# Designing a minibinder for Bacillota 8-oxo-dGTP diphosphatase

This site on a Bacillota 8-oxo-dGTP diphosphatase mixes hydrophobic side chains with charged groups and exposed backbone. A binder has to cover the nonpolar surface without stripping water from polar atoms and leaving them unpartnered.

Target sequence: MKFIIKFIHIISKIKWKIIKPITIGVRIILIDNNKILLVKHTYDNYWYLPGGGVKKGESFEEAICRELKEELGIEIDDMNLFGVYNNFSEGKNDNIIIFESENFQMNNKKSIEIEEFKFCEIDDTLKGLSPGTKRRLKEYLEGNKPYFGMW

Starting binder sequence: MSLAMAFVLRLLRQVTNPEDRAQLEEILRQLEALAADTSVSPKAKKKAEIQYIFELKRVRRRMERRAAQ

In silico complex, binder last:
Amino acid sequence: MKFIIKFIHIISKIKWKIIKPITIGVRIILIDNNKILLVKHTYDNYWYLPGGGVKKGESFEEAICRELKEELGIEIDDMNLFGVYNNFSEGKNDNIIIFESENFQMNNKKSIEIEEFKFCEIDDTLKGLSPGTKRRLKEYLEGNKPYFGMW
Amino acid sequence: MSLAMAFVLRLLRQVTNPEDRAQLEEILRQLEALAADTSVSPKAKKKAEIQYIFELKRVRRRMERRAAQ
Repeated sequence: MKFIIKFIHIISKIKWKIIKPITIGVRIILIDNNKILLVKHTYDNYWYLPGGGVKKGESFEEAICRELKEELGIEIDDMNLFGVYNNFSEGKNDNIIIFESENFQMNNKKSIEIEEFKFCEIDDTLKGLSPGTKRRLKEYLEGNKPYFGMW
Repeated sequence: MSLAMAFVLRLLRQVTNPEDRAQLEEILRQLEALAADTSVSPKAKKKAEIQYIFELKRVRRRMERRAAQ
């Protein structure tokens, strides 16, 4: 019944405003032939770094490896820490850990939540990046890892 | 100063291997020449700079591997 689902959704929104949970997410800068992998989800118009949320009992490496395999069929051979960031916008308490890698294999699999992915040259004409992604690309070009601060 | 020039200067302060140092010094000379070259458009200079940044990242990874033994 749509009414029951709507009611549960409203209760969940009220609970989130009161509890304000601390969340952890992981994303990764993947480079192949000097091009960066970006993803666009079916429900959003921005280009993002691939990744997702960390599950209970999961290490950060396990989380990013799982997300990449689920979303894109990517298997990472090695990775390094790029930076850690807080995101307090809109009352969130979100923490984002970014990895980087140039050593990975791609299978031709894409989840239904991913509309498109592409390997892009990093230059001034790259448009449609989320603000957080844009700031990370600028940091990537600066070469001052590891980074920490606000998303 | 460009991002690539700042990056190469930071690596030159860290480098211990003579071959890595020579490569970094050559990249710095090439970046200086690129900056002074009035025949190259600003867009083309930025594109070349980004390619140097990727090369610098590869040199840093090699320096890190040497340090890890």

The starting binder lays its first and third helices against the target, around the helix end formed by target Tyr140, Leu141 and Glu142 and the neighbouring strands and loops. All structures and outcomes here are computed, with no experimental measurement behind them. Each mutant is made from and compared with the reference, the best design so far, and mutations are always in the binder.

## 1. Leu3Pro

Leu3Pro ranks far lower than the starting design. Binder Leu3, in the first helix, rests against target Leu141 and Glu142, whereas the mutant cannot be placed reliably. Proline shortens the side chain's reach and constrains the backbone, either of which might matter in this sequence.

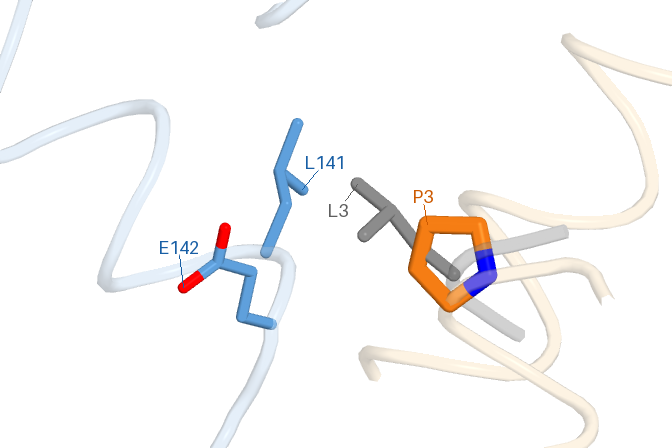
Leu3Pro beside target Leu141 and Glu142, with the old side chain in gray, the new one in orange and target residues in blue. These views use one predicted model apiece and draw its polar contacts as dashes; the discussion ignores those that don't recur across predictions.

## 2. Phe54Val

With Phe54Val, computed binding drops sharply. Binder Phe54 reaches from the third helix to target Ile31, Asn34 and Tyr140. Valine yields no dependable binding mode, probably because it is too small to span this patch.

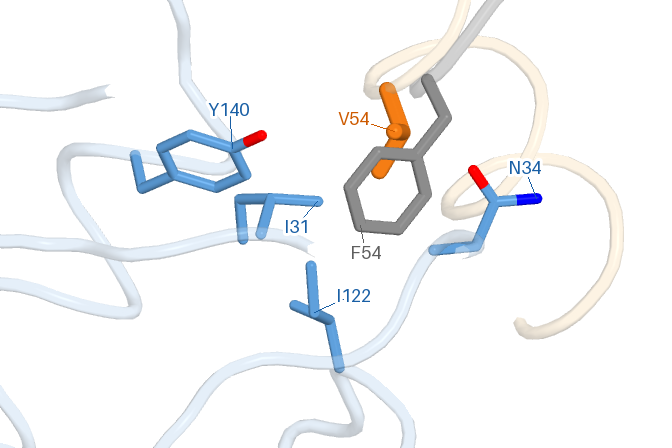
Phe54Val with target Ile31, Asn34, Ile122 and Tyr140.

## 3. Phe7Met and Lys47Thr

Phe7Met with Lys47Thr underperforms in silico. Binder Phe7 lies over target Gly143, where the absence of a side chain lets a ring approach the backbone, while binder Lys47 only grazes target Glu121. The mutant's placement is uncertain; losing the ring is a plausible cause, but neither mutation is tested alone.

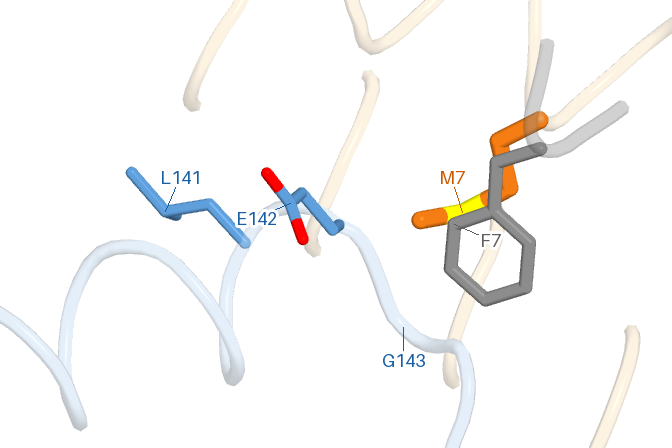
Phe7Met near target Leu141, Glu142 and Gly143.

## 4. Lys46Arg and Ile50Ser

Together, Lys46Arg and Ile50Ser come out far behind in the prediction. In the third helix, binder Lys46 brushes target Asp124, and binder Ile50 sits against target Asp123 and Leu141. No convincing complex emerges. Arginine preserves the charge, so the loss of hydrophobic bulk with serine is the likelier cause.

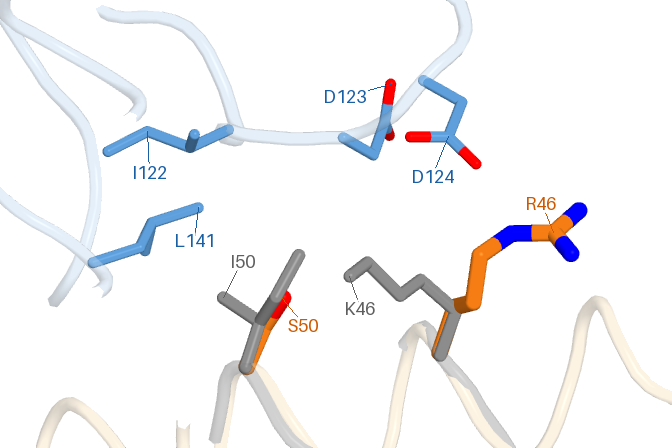
Ile50Ser and Lys46Arg overlaid on the reference pose, with target Ile122, Asp123, Asp124 and Leu141.

## 5. Arg10Trp and Lys57Asp

The combination of Arg10Trp and Lys57Asp is expected to hurt badly. Binder Arg10 hydrogen-bonds to target Asn144 and the backbone of target Glu142 and Gly143; binder Lys57 bonds to the backbone of target Tyr140. Tryptophan cannot reproduce arginine's spread of donors, and aspartate offers a carbonyl none, which may explain why the mutant has no reliable placement.

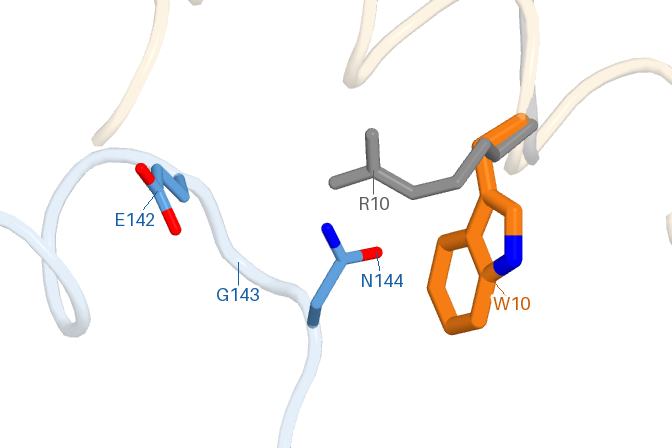
Arg10Trp overlaid on the reference pose, with target Glu142, Gly143 and Asn144.

## 6. Leu3Met and Lys57Tyr

Leu3Met plus Lys57Tyr ranks much lower. The original side chains meet the target's Tyr140 to Glu142 stretch, and the mutant's position cannot be established. Tyrosine may be too bulky to reproduce lysine's backbone hydrogen bond, although methionine could contribute to the loss.

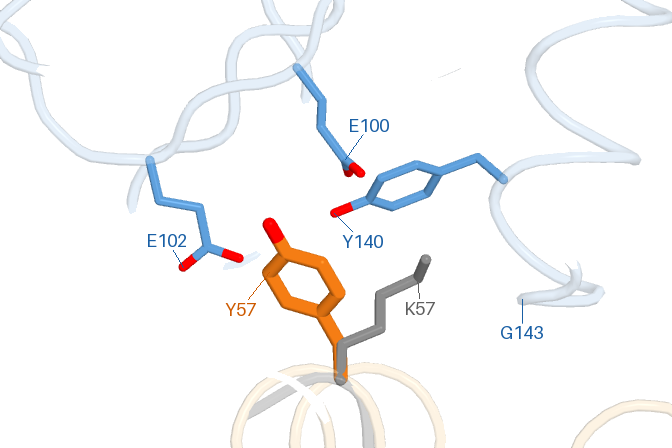
Lys57Tyr overlaid on the reference pose, with target Glu100, Glu102, Tyr140 and Gly143.

## 7. Leu3Pro and Lys57His

Leu3Pro with Lys57His outperforms the starting design in silico and becomes the reference. Binder Pro3 only skims target Leu141 and Glu142, while binder His57 keeps lysine's packing and backbone hydrogen bond with target Tyr140. Binder Phe54 gains contact with target Ile122, and binder Arg58 gains a salt bridge to target Glu102. Meanwhile, binder Ile50 leaves target Asp123, and binder Arg60 loses its bond to the backbone of target Gly143.

Since Leu3Pro alone ranks far lower, histidine makes the difference here, perhaps by letting the third helix settle differently. Nothing shows that proline itself helps.

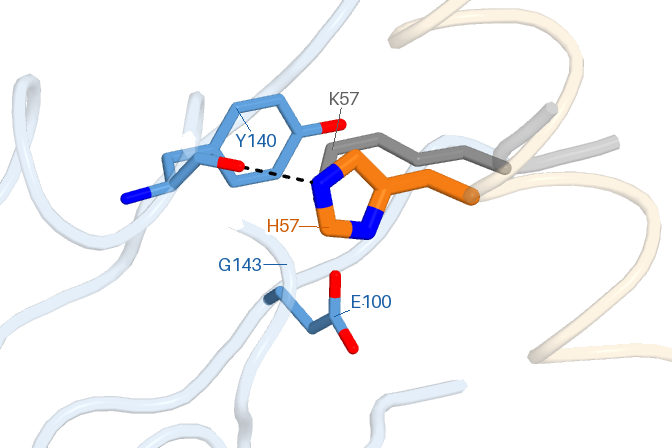
Lys57His with target Glu100, Tyr140 and Gly143.

## 8. Arg10His and Phe54Leu

Arg10His and Phe54Leu send computed binding steeply down. Histidine may fall short of the target Glu142 to Asn144 segment that arginine bonds to, and leucine offers less surface to target Ile31, Ile122 and Tyr140. The mutant has no trustworthy pose, and the two effects cannot be separated.

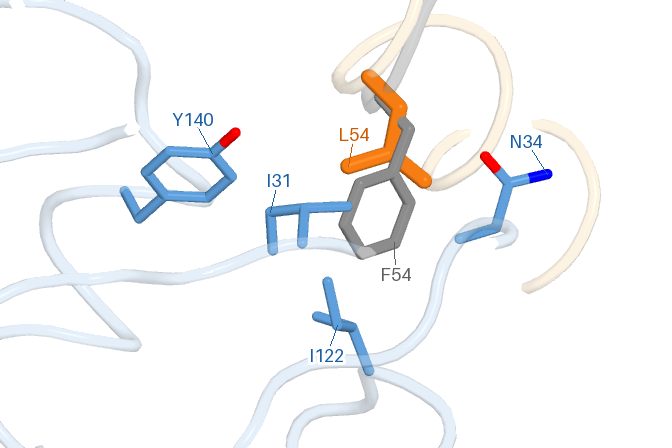
Phe54Leu among target Ile31, Asn34, Ile122 and Tyr140.

## 9. Arg65Gly

Arg65Gly falls far behind in the prediction. Binder Arg65 has no persistent target partner, so contacts do not explain why the complex becomes uncertain. Glycine's flexibility may destabilize the end of the third helix.

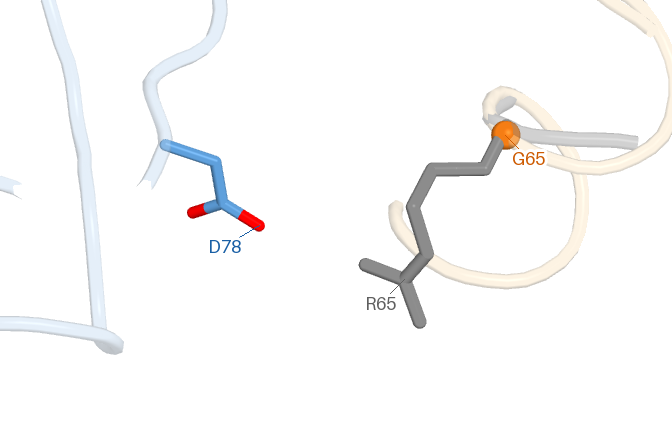
Arg65Gly overlaid on the reference pose, with target Asp78.

## 10. Arg10Ala and Arg58Met

The Arg10Ala and Arg58Met mutant heavily underperforms in silico. Alanine gives up the hydrogen bonds to target Glu142, Gly143 and Asn144. Methionine loses the bond to target Asn34 and the salt bridge to target Glu102, meeting target Met106 instead as the binder shifts pose. This suggests that one or both arginines help set the orientation.

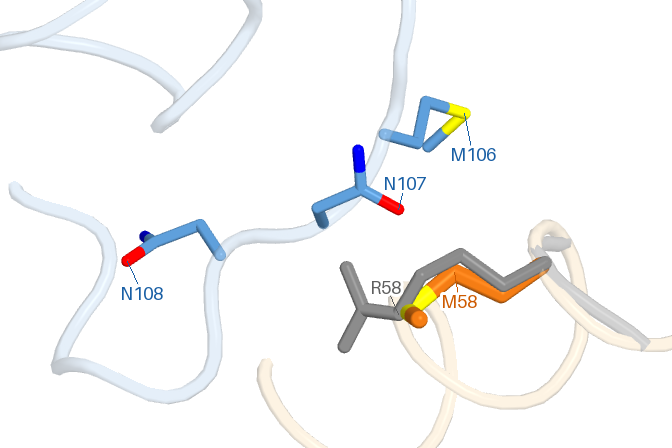
Arg58Met with target Met106, Asn107 and Asn108, the reference binder overlaid on the mutant's pose.

## 11. Phe54Met

Phe54Met ranks lower than the reference. Methionine still touches target Ile31, Asn34, Ile122 and Tyr140, but the salt bridge from binder Arg58 to target Glu102 disappears. A flexible chain may reach the same neighbours as a rigid ring without seating the helix as well.

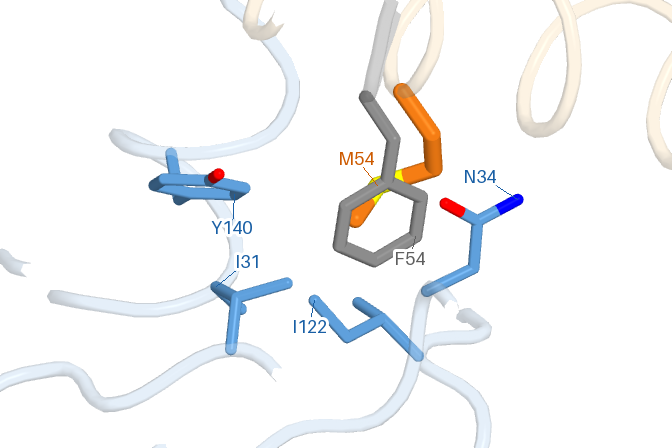
Phe54Met against target Ile31, Asn34, Ile122 and Tyr140.

## 12. His57Gln

His57Gln is expected to hurt binding. Glutamine retains both the packing and the backbone hydrogen bond with target Tyr140, so the contacts leave the decline unexplained. The shape of histidine's compact ring may matter.

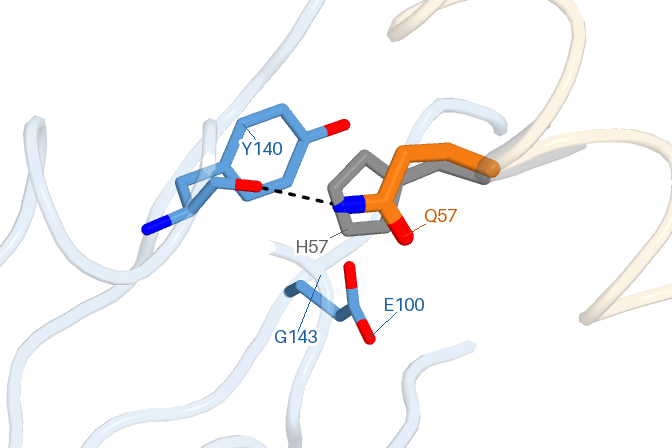
His57Gln beside target Glu100, Tyr140 and Gly143.

## 13. Ile50Glu

Under Ile50Glu, computed binding goes down sharply. Binder Ile50 covers target Leu141, and the mutant finds no well-defined position. Glutamate would put a charge against that nonpolar side chain and near target Asp123, probably incurring both a desolvation cost and repulsion.

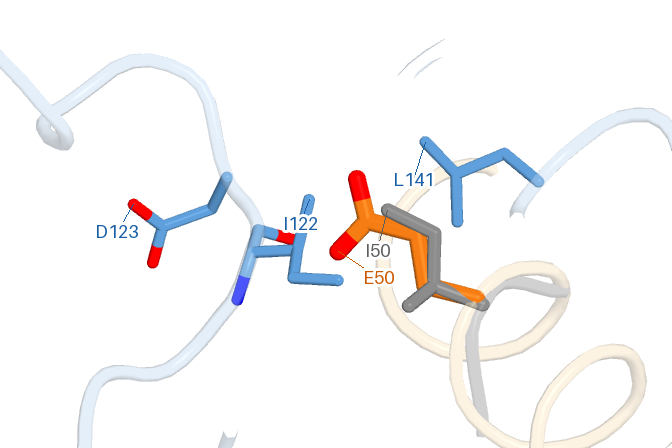
Ile50Glu overlaid on the reference pose, with target Ile122, Asp123 and Leu141.

## 14. Asn17Asp

Asn17Asp ranks higher and is carried forward. This binder loop position makes no lasting contact with the target before or after, so the interface offers no explanation. Aspartate might stabilize the turn or the start of the following helix.

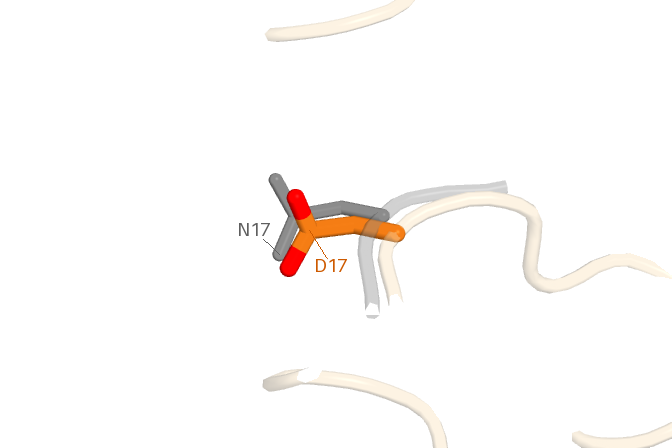
Asn17Asp, with no target residue near enough to be drawn.

## 15. Arg60Gln

Arg60Gln comes out ahead in the prediction and joins the reference. Binder Arg60 forms a salt bridge with target Glu100 but also lies against the positively charged target Lys145. Glutamine gives up the bridge and keeps the lysine contact, while binder His57 gains packing and a hydrogen bond with that lysine.

Relief of repulsion is a plausible reason, though the trade is mixed. Binder Arg61 now sits near target Lys145 and stops packing against target Glu102, and binder Glu64 loses its salt bridge to the lysine.

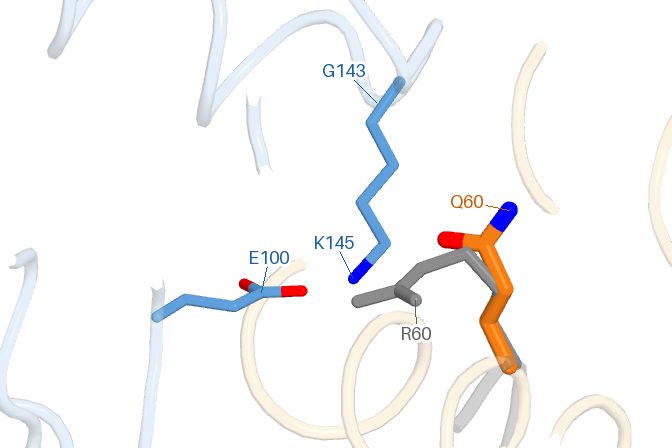
Arg60Gln with target Glu100, Gly143 and Lys145.

## 16. Val8Ala and Glu64Trp

With Val8Ala and Glu64Trp, computed binding goes up, and both are kept. Binder position 8 has no regular target contact in either form. Binder Glu64 only brushes target Asn80 and Lys145, whereas tryptophan lies against target Lys145 and Pro146. Its broad ring suits the hydrocarbon portions of those residues and may supply the gain, but its effect is not isolated from alanine's.

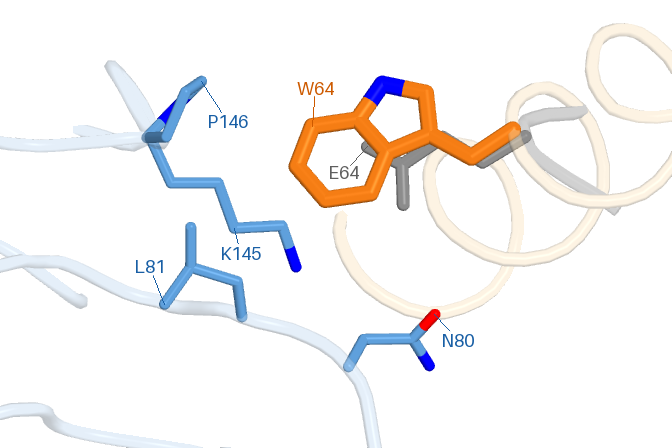
Glu64Trp near target Asn80, Leu81, Lys145 and Pro146.

## 17. Ile50Lys and Phe54His

Ile50Lys with Phe54His ranks far below the reference. Lysine stays against target Leu141, adding a salt bridge to target Asp123 and a bond to the backbone of target Ile122. Histidine hydrogen-bonds to target Tyr140 and the backbone of target Asn34, but lacks phenylalanine's contact with target Ile36. Binder Lys46 also loses its salt bridge to target Asp124. The new polar interactions probably fail to repay the cost of burying polar groups on a largely hydrophobic patch.

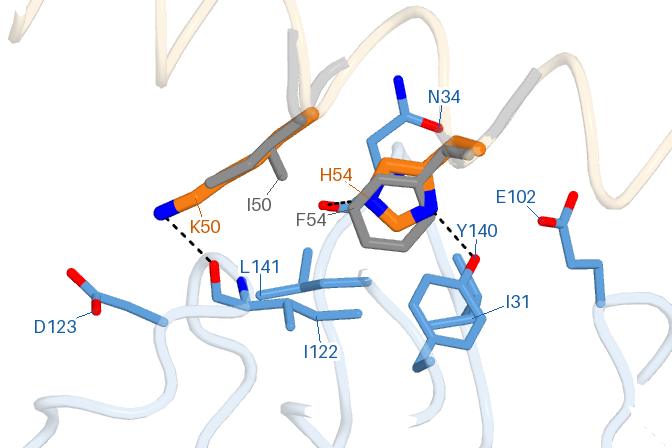
Phe54His and Ile50Lys with target Ile31, Asn34, Glu102, Ile122, Asp123, Tyr140 and Leu141.

## 18. Phe54Ile

Phe54Ile underperforms in silico. Isoleucine keeps target Asn34, Ile122 and Tyr140 but no longer reaches target Ile31 or Ile36, and binder Arg58 loses its hydrogen bond to target Asn34. Some packing is gained elsewhere, yet a shorter hydrophobic side chain apparently cannot replace the ring.

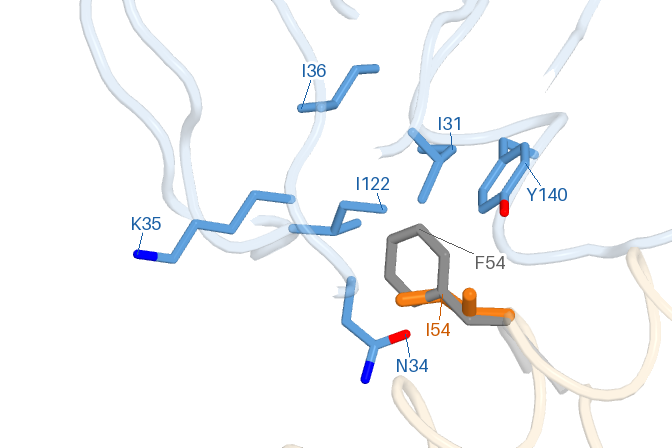
Phe54Ile among target Ile31, Asn34, Lys35, Ile36, Ile122 and Tyr140.

## 19. Ile50Met and His57Glu

Ile50Met together with His57Glu is expected to hurt severely. In the reference, binder Ile50 meets target Leu141, and binder His57 bonds to target Tyr140 and Lys145; the mutant gives no credible arrangement. Glutamate cannot donate to a backbone carbonyl and may be repelled by target Glu100, although methionine's share is unknown.

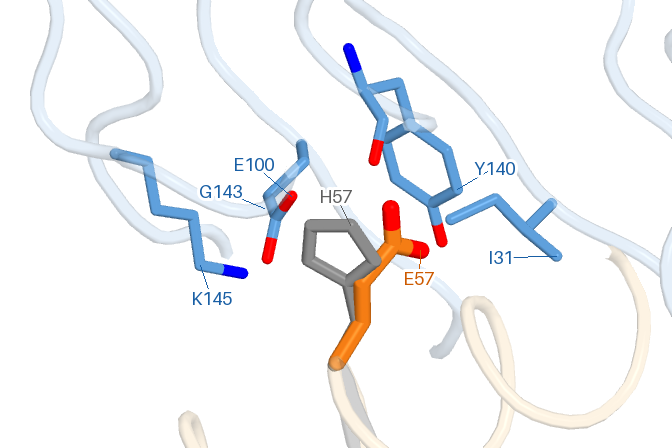
His57Glu overlaid on the reference pose, with target Ile31, Glu100, Tyr140, Gly143 and Lys145.

## The resulting design

Mutant 16 is the best overall, carrying Leu3Pro, Val8Ala, Asn17Asp, Lys57His, Arg60Gln and Glu64Trp. It ranks far above the start, and its interface is predicted with confidence.

Final binder sequence: MSPAMAFALRLLRQVTDPEDRAQLEEILRQLEALAADTSVSPKAKKKAEIQYIFELHRVQRRMWRRAAQ

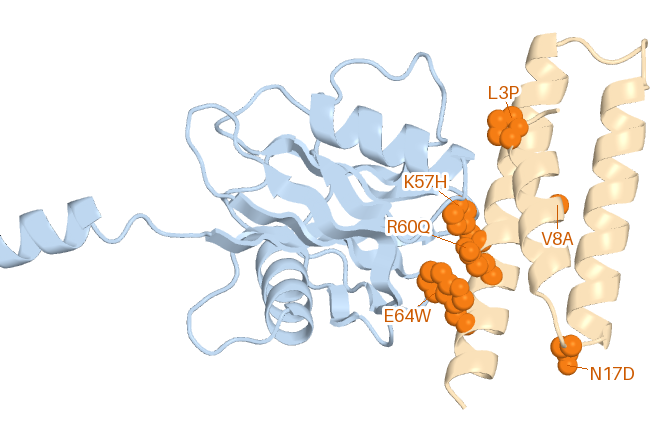
The whole final complex, with the target in pale blue, the binder in pale orange and side chains that differ from the start as orange spheres.

## What this target wants from a binder

The predictions favor a hydrophobic centre on the binder's third helix: Ile50 against target Leu141, and Phe54 spanning target Ile31, Ile36, Ile122 and Tyr140. At binder position 54, methionine and isoleucine rank lower, and valine far lower.

Around that centre, they favor hydrogen-bond donors facing exposed backbone. Histidine fares best among the residues tried at binder position 57, beside target Tyr140. Binder Arg10 serves target Glu142 to Asn144, and binder Arg58 pairs with target Asn34 and Glu102, although neither arginine is mutated alone. Near target Lys145 and Pro146, the preference is for neutral glutamine over arginine at binder position 60 and, less certainly, tryptophan at 64.

The predictions argue against polar or charged residues at binder positions 50 and 54, even when they add hydrogen bonds, and against glycine at 65. Acidic residues at 57 also look unfavorable, though they appear only in double mutants.